Researcher: The target is an IS630 transposase-related protein from Akkermansia: MTPQEFIDYLAETHNIKPSQAILKAAELLAVTKWLVYRWLNGEKNPHPGKLKHMQKIIECDALEKRVKELEEKLNQQ

The starting nanobody, numbered sequentially along its chain, is: QVQLQESGGGLVQAGGSLRLSCAASGSTDSILQMGWYRQAPGKQREFVAISLLGLLLYAGSVKGRFTISRDNAKNTVYLQMNSLEPEDTAVYYCNVLRMARDYWGQGTQVTVSA

In silico complex, binder last:
């Protein structure tokens, strides 16, 4: 997973512009927006722990949606 | 990017067994779900058996007859299908959920004759 992929995910999921997705990423990861910009322009690579955190945010969102879908199908039975 | 290849389908008599395989390749880190869905002619695609974070879930119509398993070393998921019935006839699709995206194989036909 790359920082650009994470920004694209946030922009799509929240239906917001890339600049707003960068602010949201900074908030979620507890970093400054300036550090996020450095990751995106290649000046600095994220620590592996920050990459893992990005992955976990996406995984938690996906799990929540899938569990709701499955609960609905099981309740129909 | 995840690429899926199913195999193991075919024609079998009612009461018979088949074993489906699906090999995942490409970006296989952070896979949340692996499993099997099916689609019969004129019907919507339905889940059959999935492994979601290691929890095994089965559709009611296949519970007790079908078993899902994984070989993590090969990134492969299997579906053991026993006591097959004509109503199990469908195209079976391998599925992977990774990074909030569902990936699908091209499907393998399973036909159960009376």
């Amino acid at each position: 997973m790359t920082p650009q992929e994470f920004i694209d995910y946030l922009a799509e999921t929240h239906n917001i512009k890339p600049s707003q997705a960068i602010l949201k990423a900074a908030e979620l990861l507890a970093v400054t927006k300036w550090l996020v910009y450095r990751w995106l322009n290649g000046e600095k690579n994220p620590h592996p722990g920050k990459l893992k955190h990005m992955q976990k945010i996406i995984e938690c969102d996906a799990l929540e949606k899938r569990v709701k879908e499955l609960e609905e199908k099981l309740n129909q039975q | 990017q995840v690429q899926l290849q199913e195999s193991g389908g075919g024609l079998v008599q009612a009461g018979g067994s088949l074993r489906l395989s699906c090999a995942a390749s490409g970006s296989t880190d952070s896979i949340l779900q692996m499993g099997w869905y099916r689609q019969a002619p004129g019907k919507q695609r339905e889940f059959v058996a999935i492994s979601l974070l290691g929890l095994l879930l089965y559709a009611g119509s296949v519970k007790g007859r079908f078993t899902i398993s994984r070989d993590n070393a090969k990134n492969t998921v299997y579906l053991q299908m026993n006591s097959l019935e004509p109503e199990d006839t469908a195209v079976y699709y391998c599925n992977v959920l990774r990074m909030a995206r569902d990936y699908w194989g091209q499907g393998t036909q399973v036909t159960v004759s009376a």

Modeller: Every structure and binding outcome here is predicted rather than measured.

Researcher: Would the binder's Q33->D variant bind the target more weakly than the starting design, or more strongly?

Modeller: More weakly, most likely. In CDR1, Q33 hydrogen-bonds to target R66 and rests against it. Aspartate makes a salt bridge there, but binder S30 loses its hydrogen bond to target E59, and binder M99 leaves target Q55. Those losses may outweigh the charge pair and the other new contacts.

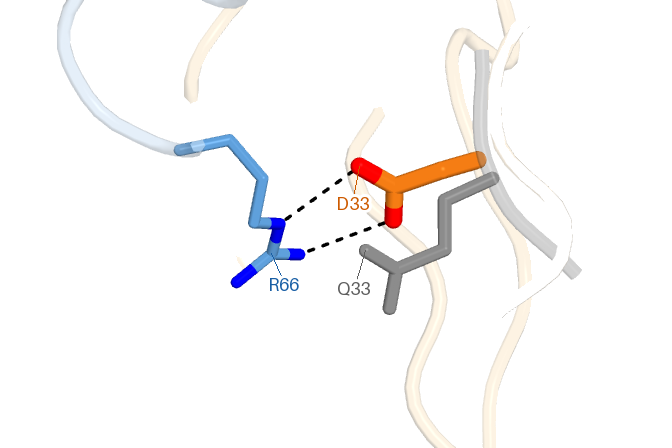
Q33->D beside target R66, with the old side chain gray, the new one orange and target residues blue. These views use one predicted model apiece and draw its polar contacts as dashes; the text counts only contacts that most of the models share.

Researcher: Does S30->Y undermine what the running best, still the starting design, does well?

Modeller: Yes, it is predicted to. This CDR1 serine hydrogen-bonds to target E59, whereas tyrosine lies against target M1 and bonds to its backbone. The pose shifts, bringing binder D29 near the like-charged target E5 and costing some packing on target L70 and R66. The ring may be too bulky for the original arrangement.

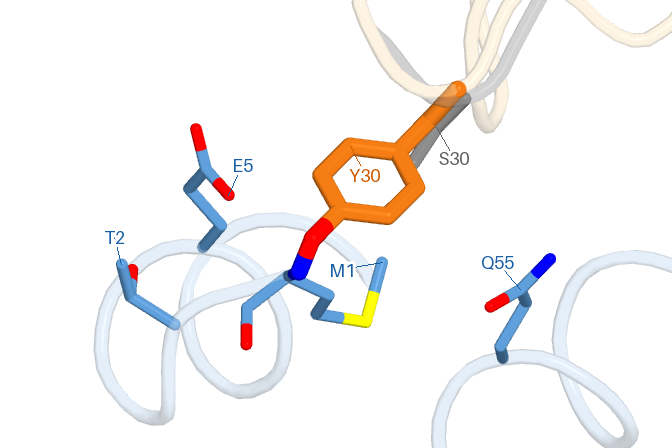
S30->Y near target M1, T2, E5 and Q55, with the old binder laid onto the new pose.

Researcher: What happens to binding in the L97->I + D102->Y candidate?

Modeller: It likely falls sharply. Both original CDR3 residues engage target R66, L97 through packing and D102 through a salt bridge. The candidate has no reliable placement on the target. Losing the charge pair is a plausible cause, but the two mutations cannot be separated here.

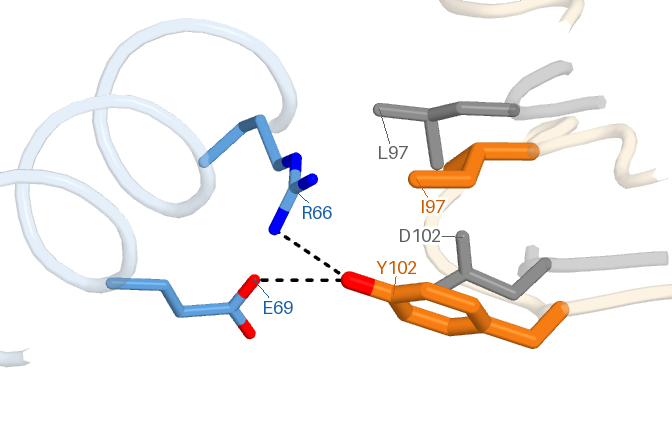
L97->I + D102->Y with target R66 and E69.

Researcher: Does L52->D weaken or strengthen the binder's grip?

Modeller: It greatly weakens the predicted grip. L52, in CDR2, sits against target L63 and R66, and with aspartate no trustworthy pose emerges. Despite the nearby arginine, this spot seems to need nonpolar packing, and partly burying a charge is generally costly.

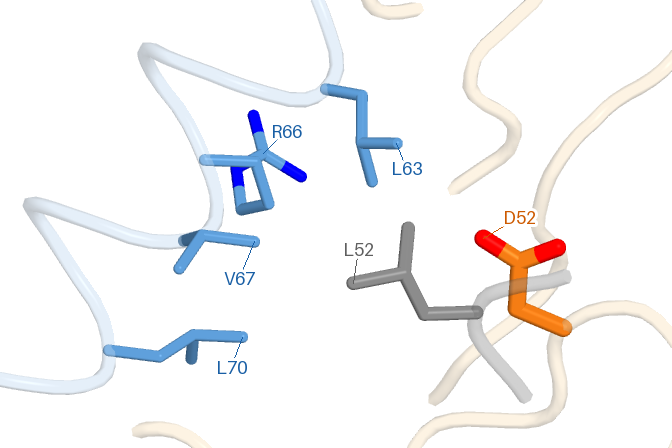
L52->D laid onto the earlier design's pose, with target L63, R66, V67 and L70.

Researcher: In which direction does N95->T shift affinity?

Modeller: Downward, most likely. N95 in CDR3 only grazes target R66, and threonine makes no lasting contact. Binder A100 and R101 pick up target Y9 and E12, but binder S30, L52 and M99 lose their respective contacts with target E59, R66 and Q55. The effect may be indirect, through how the loop sits.

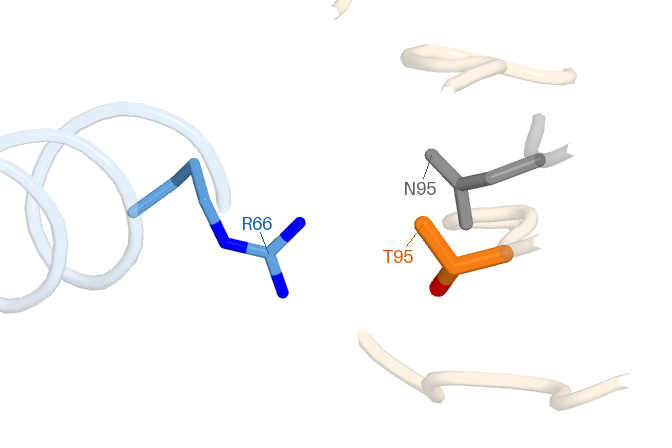
N95->T beside target R66.

Researcher: Would D29->Q + L52->V bind more weakly than the running best, or more strongly?

Modeller: Far more weakly, most likely. D29 in CDR1 just brushes target Q55, while binder L52 contacts target L63 and R66. The candidate cannot be placed with confidence. Valine may be too short to fill the leucine's space, though either mutation could be responsible.

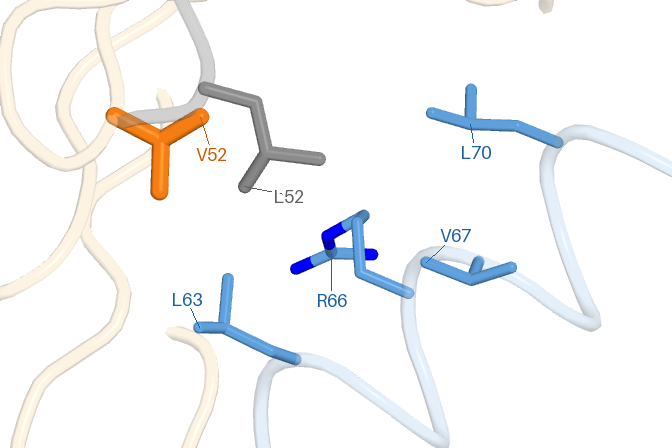
L52->V among target L63, R66, V67 and L70.

Researcher: Does L32->Y undermine what the running best does well?

Modeller: Yes, severely, according to the prediction. L32 in CDR1 lightly touches target E59, A62 and L63, and tyrosine leaves the binding pose uncertain. Perhaps the ring has no room beside that helix, but there are no dependable contacts to confirm it.

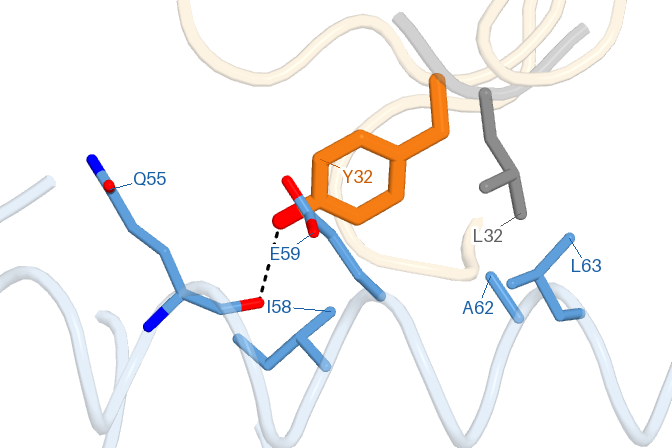
L32->Y with target Q55, I58, E59, A62 and L63.

Researcher: What happens to binding with D102->Q?

Modeller: It likely goes down a long way. Glutamate's neutral counterpart, glutamine, cannot replace this CDR3 aspartate's salt bridge to target R66, and no convincing complex forms. As a single mutation, it gives clearer evidence that the negative charge matters.

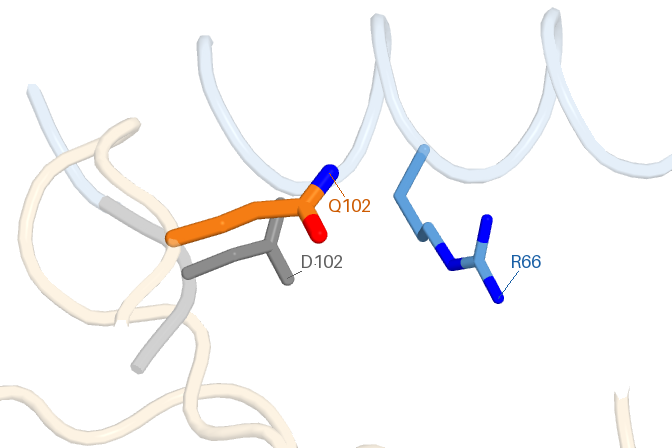
D102->Q beside target R66.

Researcher: Does L52->I loosen or tighten the grip?

Modeller: It loosens the modelled grip, so the starting design remains the running best. Isoleucine keeps the leucine's contact with target L63 but drops R66, and binder S30 loses its bond to target E59. With aspartate and the valine-containing candidate also faring worse, leucine's shape appears to matter as well as its hydrophobicity.

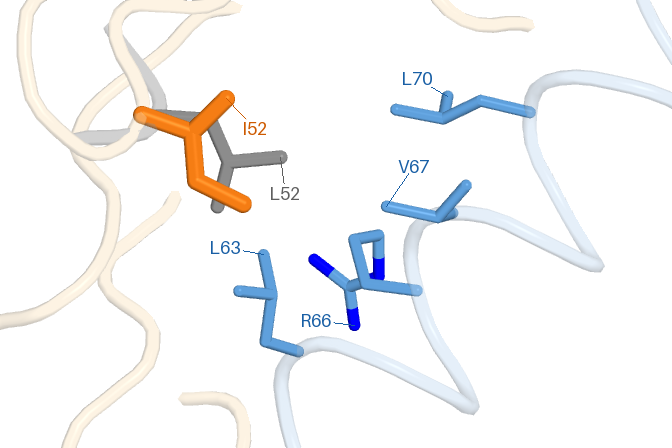
L52->I among target L63, R66, V67 and L70.

Researcher: Which way does M99->L move affinity?

Modeller: Upward; affinity likely rises, and the mutation is carried forward. In CDR3, methionine contacts target M1, Q55 and I58, while leucine keeps M1 and I58 and trades Q55 for E5. Binder R98 gains a salt bridge to target E5, binder A100 meets target Y9, and binder D29 hydrogen-bonds to the backbone of target M1. Leucine may seat the loop better while preserving its nonpolar contacts.

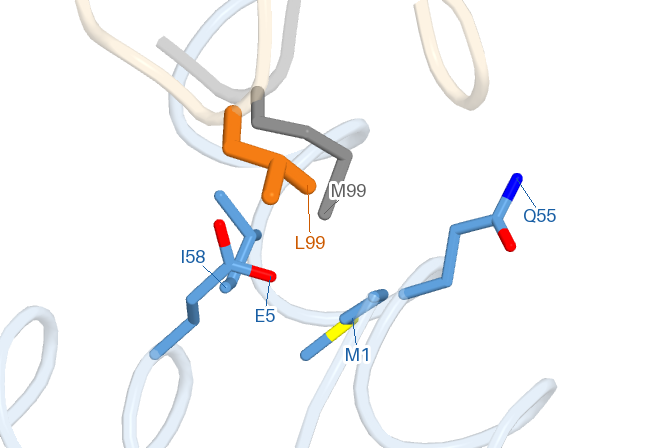
M99->L with target M1, E5, Q55 and I58.

Researcher: Would L57->W bind more weakly than this running best, or more strongly?

Modeller: More strongly, most likely, and it is kept. L57 in CDR2 hardly reaches target L70, whereas tryptophan spreads across target V67, L70, E71 and L74. Binder framework residue F47 also gains contact with target K73. The broad ring probably covers a largely hydrophobic helix face that leucine leaves exposed.

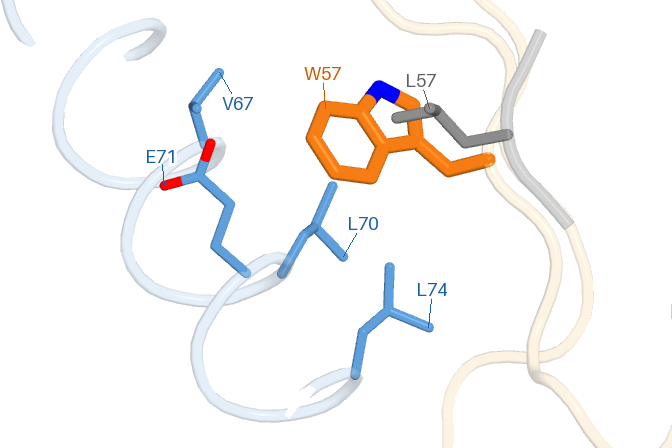
L57->W with target V67, L70, E71 and L74.

Researcher: Does A59->W + A100->W undermine what the running best does well?

Modeller: No, it is predicted to build on it, and both mutations stay. In CDR2, A59 only skims target L74 and Q77, while W59 rests on target K73 and Q77. In CDR3, A100 contacts target Y9, while W100 adds target E5, D8, E12 and I58, with a hydrogen bond to E12. A few packing contacts go elsewhere, but both rings appear to cover surface beyond alanine's reach. Neither can be credited alone.

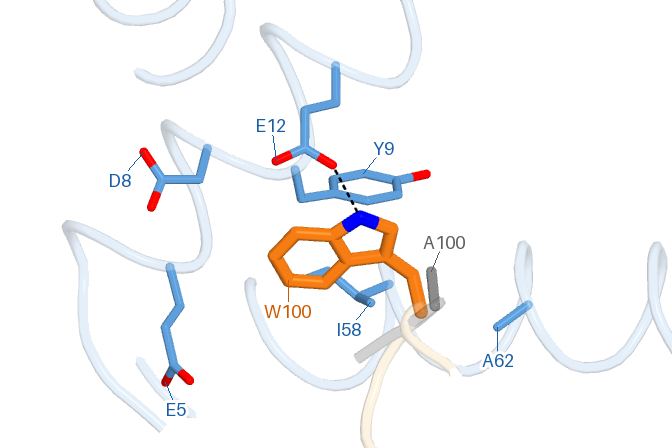
A100->W among target E5, D8, Y9, E12, I58 and A62.

Researcher: What happens to binding in the R98->E candidate?

Modeller: It likely drops steeply. R98 in CDR3 forms a salt bridge with target E5, whereas glutamate finds no stable partner. Binder W100 also loses target E5 and D8. Repulsion from this acidic patch is a reasonable explanation, and a new salt bridge from binder E46 to target K73 does not compensate.

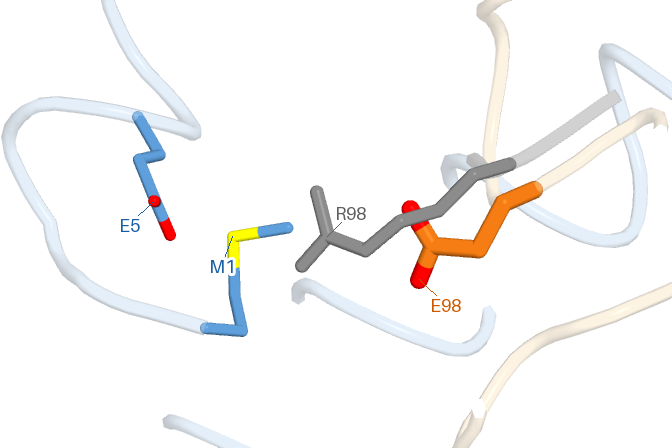
R98->E near target M1 and E5.

Researcher: Does D29->W weaken or strengthen the grip?

Modeller: It is expected to weaken it. This CDR1 aspartate hydrogen-bonds to the backbone of target M1. Tryptophan replaces that bond with packing against target M1 and Q55, and binder S30 loses its hydrogen bond to that glutamine. The added surface seems worth less than the polar contacts it displaces.

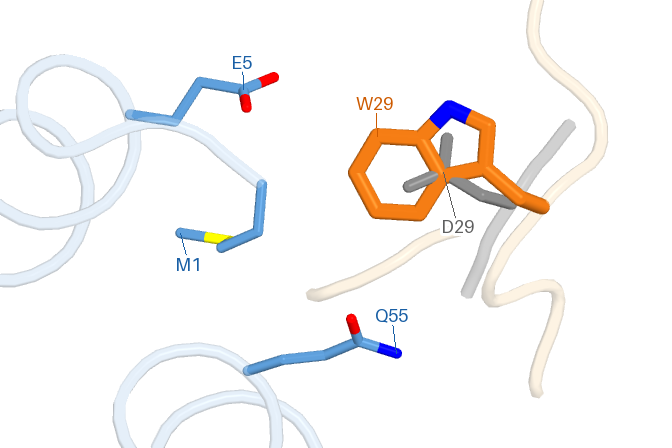
D29->W with target M1, E5 and Q55.

Researcher: Predict the direction in which L53->I + L99->P shifts affinity.

Modeller: Downward, likely by a lot. At position 53 in CDR2, either side chain contacts target L63. In CDR3, proline keeps target I58 but exchanges M1 for E59. The hydrogen bonds from binder D29 to target M1 and binder S30 to target E59 disappear, as does binder R98's salt bridge. Proline's constrained backbone may distort the loop, although its effect is not isolated.

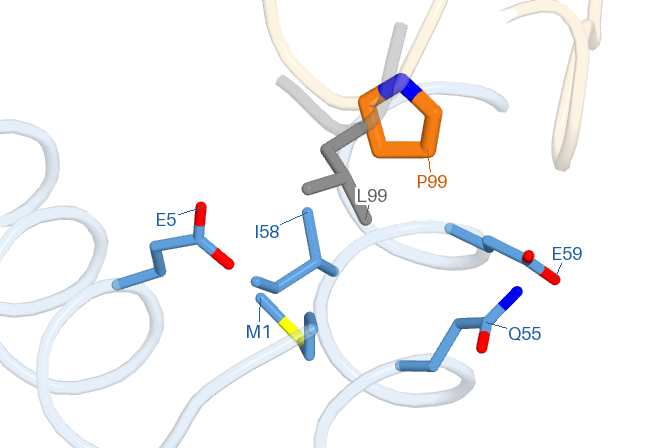
L99->P with target M1, E5, Q55, I58 and E59.

Researcher: Would L32->E bind more weakly than the running best, or more strongly?

Modeller: Much more weakly, most likely. Binder L32 now lies against target E59. Glutamate still does, but puts two negative charges together, and binder S30 loses its bond to that same residue. Taken with the tyrosine result, this suggests a preference for an uncharged side chain of moderate size.

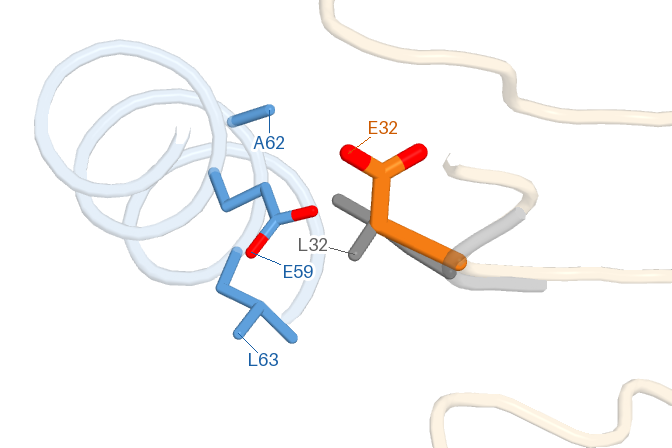
L32->E beside target E59, A62 and L63.

Researcher: Does L99->D undermine what the running best does well?

Modeller: Yes, predicted binding suffers badly. Binder L99 nestles against target M1 and I58. Aspartate instead hydrogen-bonds to target Q55 and sits near the like-charged target E59. Binder R98 and W100 both lose target E5, and binder D29 loses its bond to the target backbone. As with proline, losing the hydrophobic contact with target M1 seems to unsettle the surrounding interface.

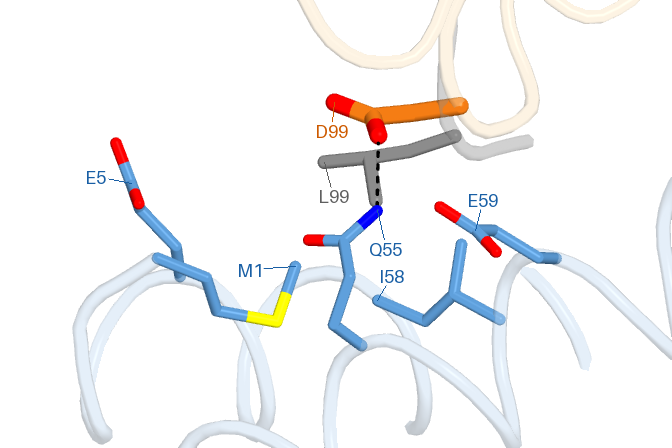
L99->D with target M1, E5, Q55, I58 and E59.

Researcher: Which design comes out best overall?

Modeller: The one carrying L57->W + A59->W + M99->L + A100->W. It is predicted to bind far better than the start, with a confidently modelled interface. Its sequence is: QVQLQESGGGLVQAGGSLRLSCAASGSTDSILQMGWYRQAPGKQREFVAISLLGLLWYWGSVKGRFTISRDNAKNTVYLQMNSLEPEDTAVYYCNVLRLWRDYWGQGTQVTVSA

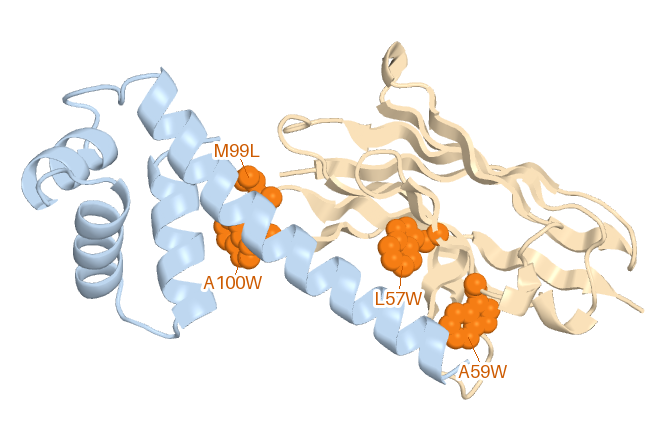
The whole final complex, with the target pale blue, the binder pale orange and the side chains that differ from the start as orange spheres.

Researcher: What does this target want from a binder?

Modeller: The predictions favor surrounding target R66 with the binder's acidic D102, neutral hydrogen-bonding Q33, and leucines at 52 and 97, while binder L52 and L53 cover target L63. Farther along that helix, they favor a large aromatic at binder position 57, alongside binder F47, I50 and W59.

Near the target's N-terminus, they favor leucine at binder position 99 against target M1 and I58, with binder R98 and R101 pairing with target E5 and E12. Binder W100 covers the area around target Y9, though its benefit is seen only together with W59. In CDR1, the small polar D29 and S30 supply hydrogen bonds.

They disfavor acids at binder positions 32, 98 and 99, which face target glutamates, and bulky rings at 29, 30 and 32. They also argue against the replacements tried for binder Q33, L52, N95 and D102, and possibly against proline at 99. A new salt bridge or extra packing is no guarantee of better predicted binding when it disturbs the contacts already in place.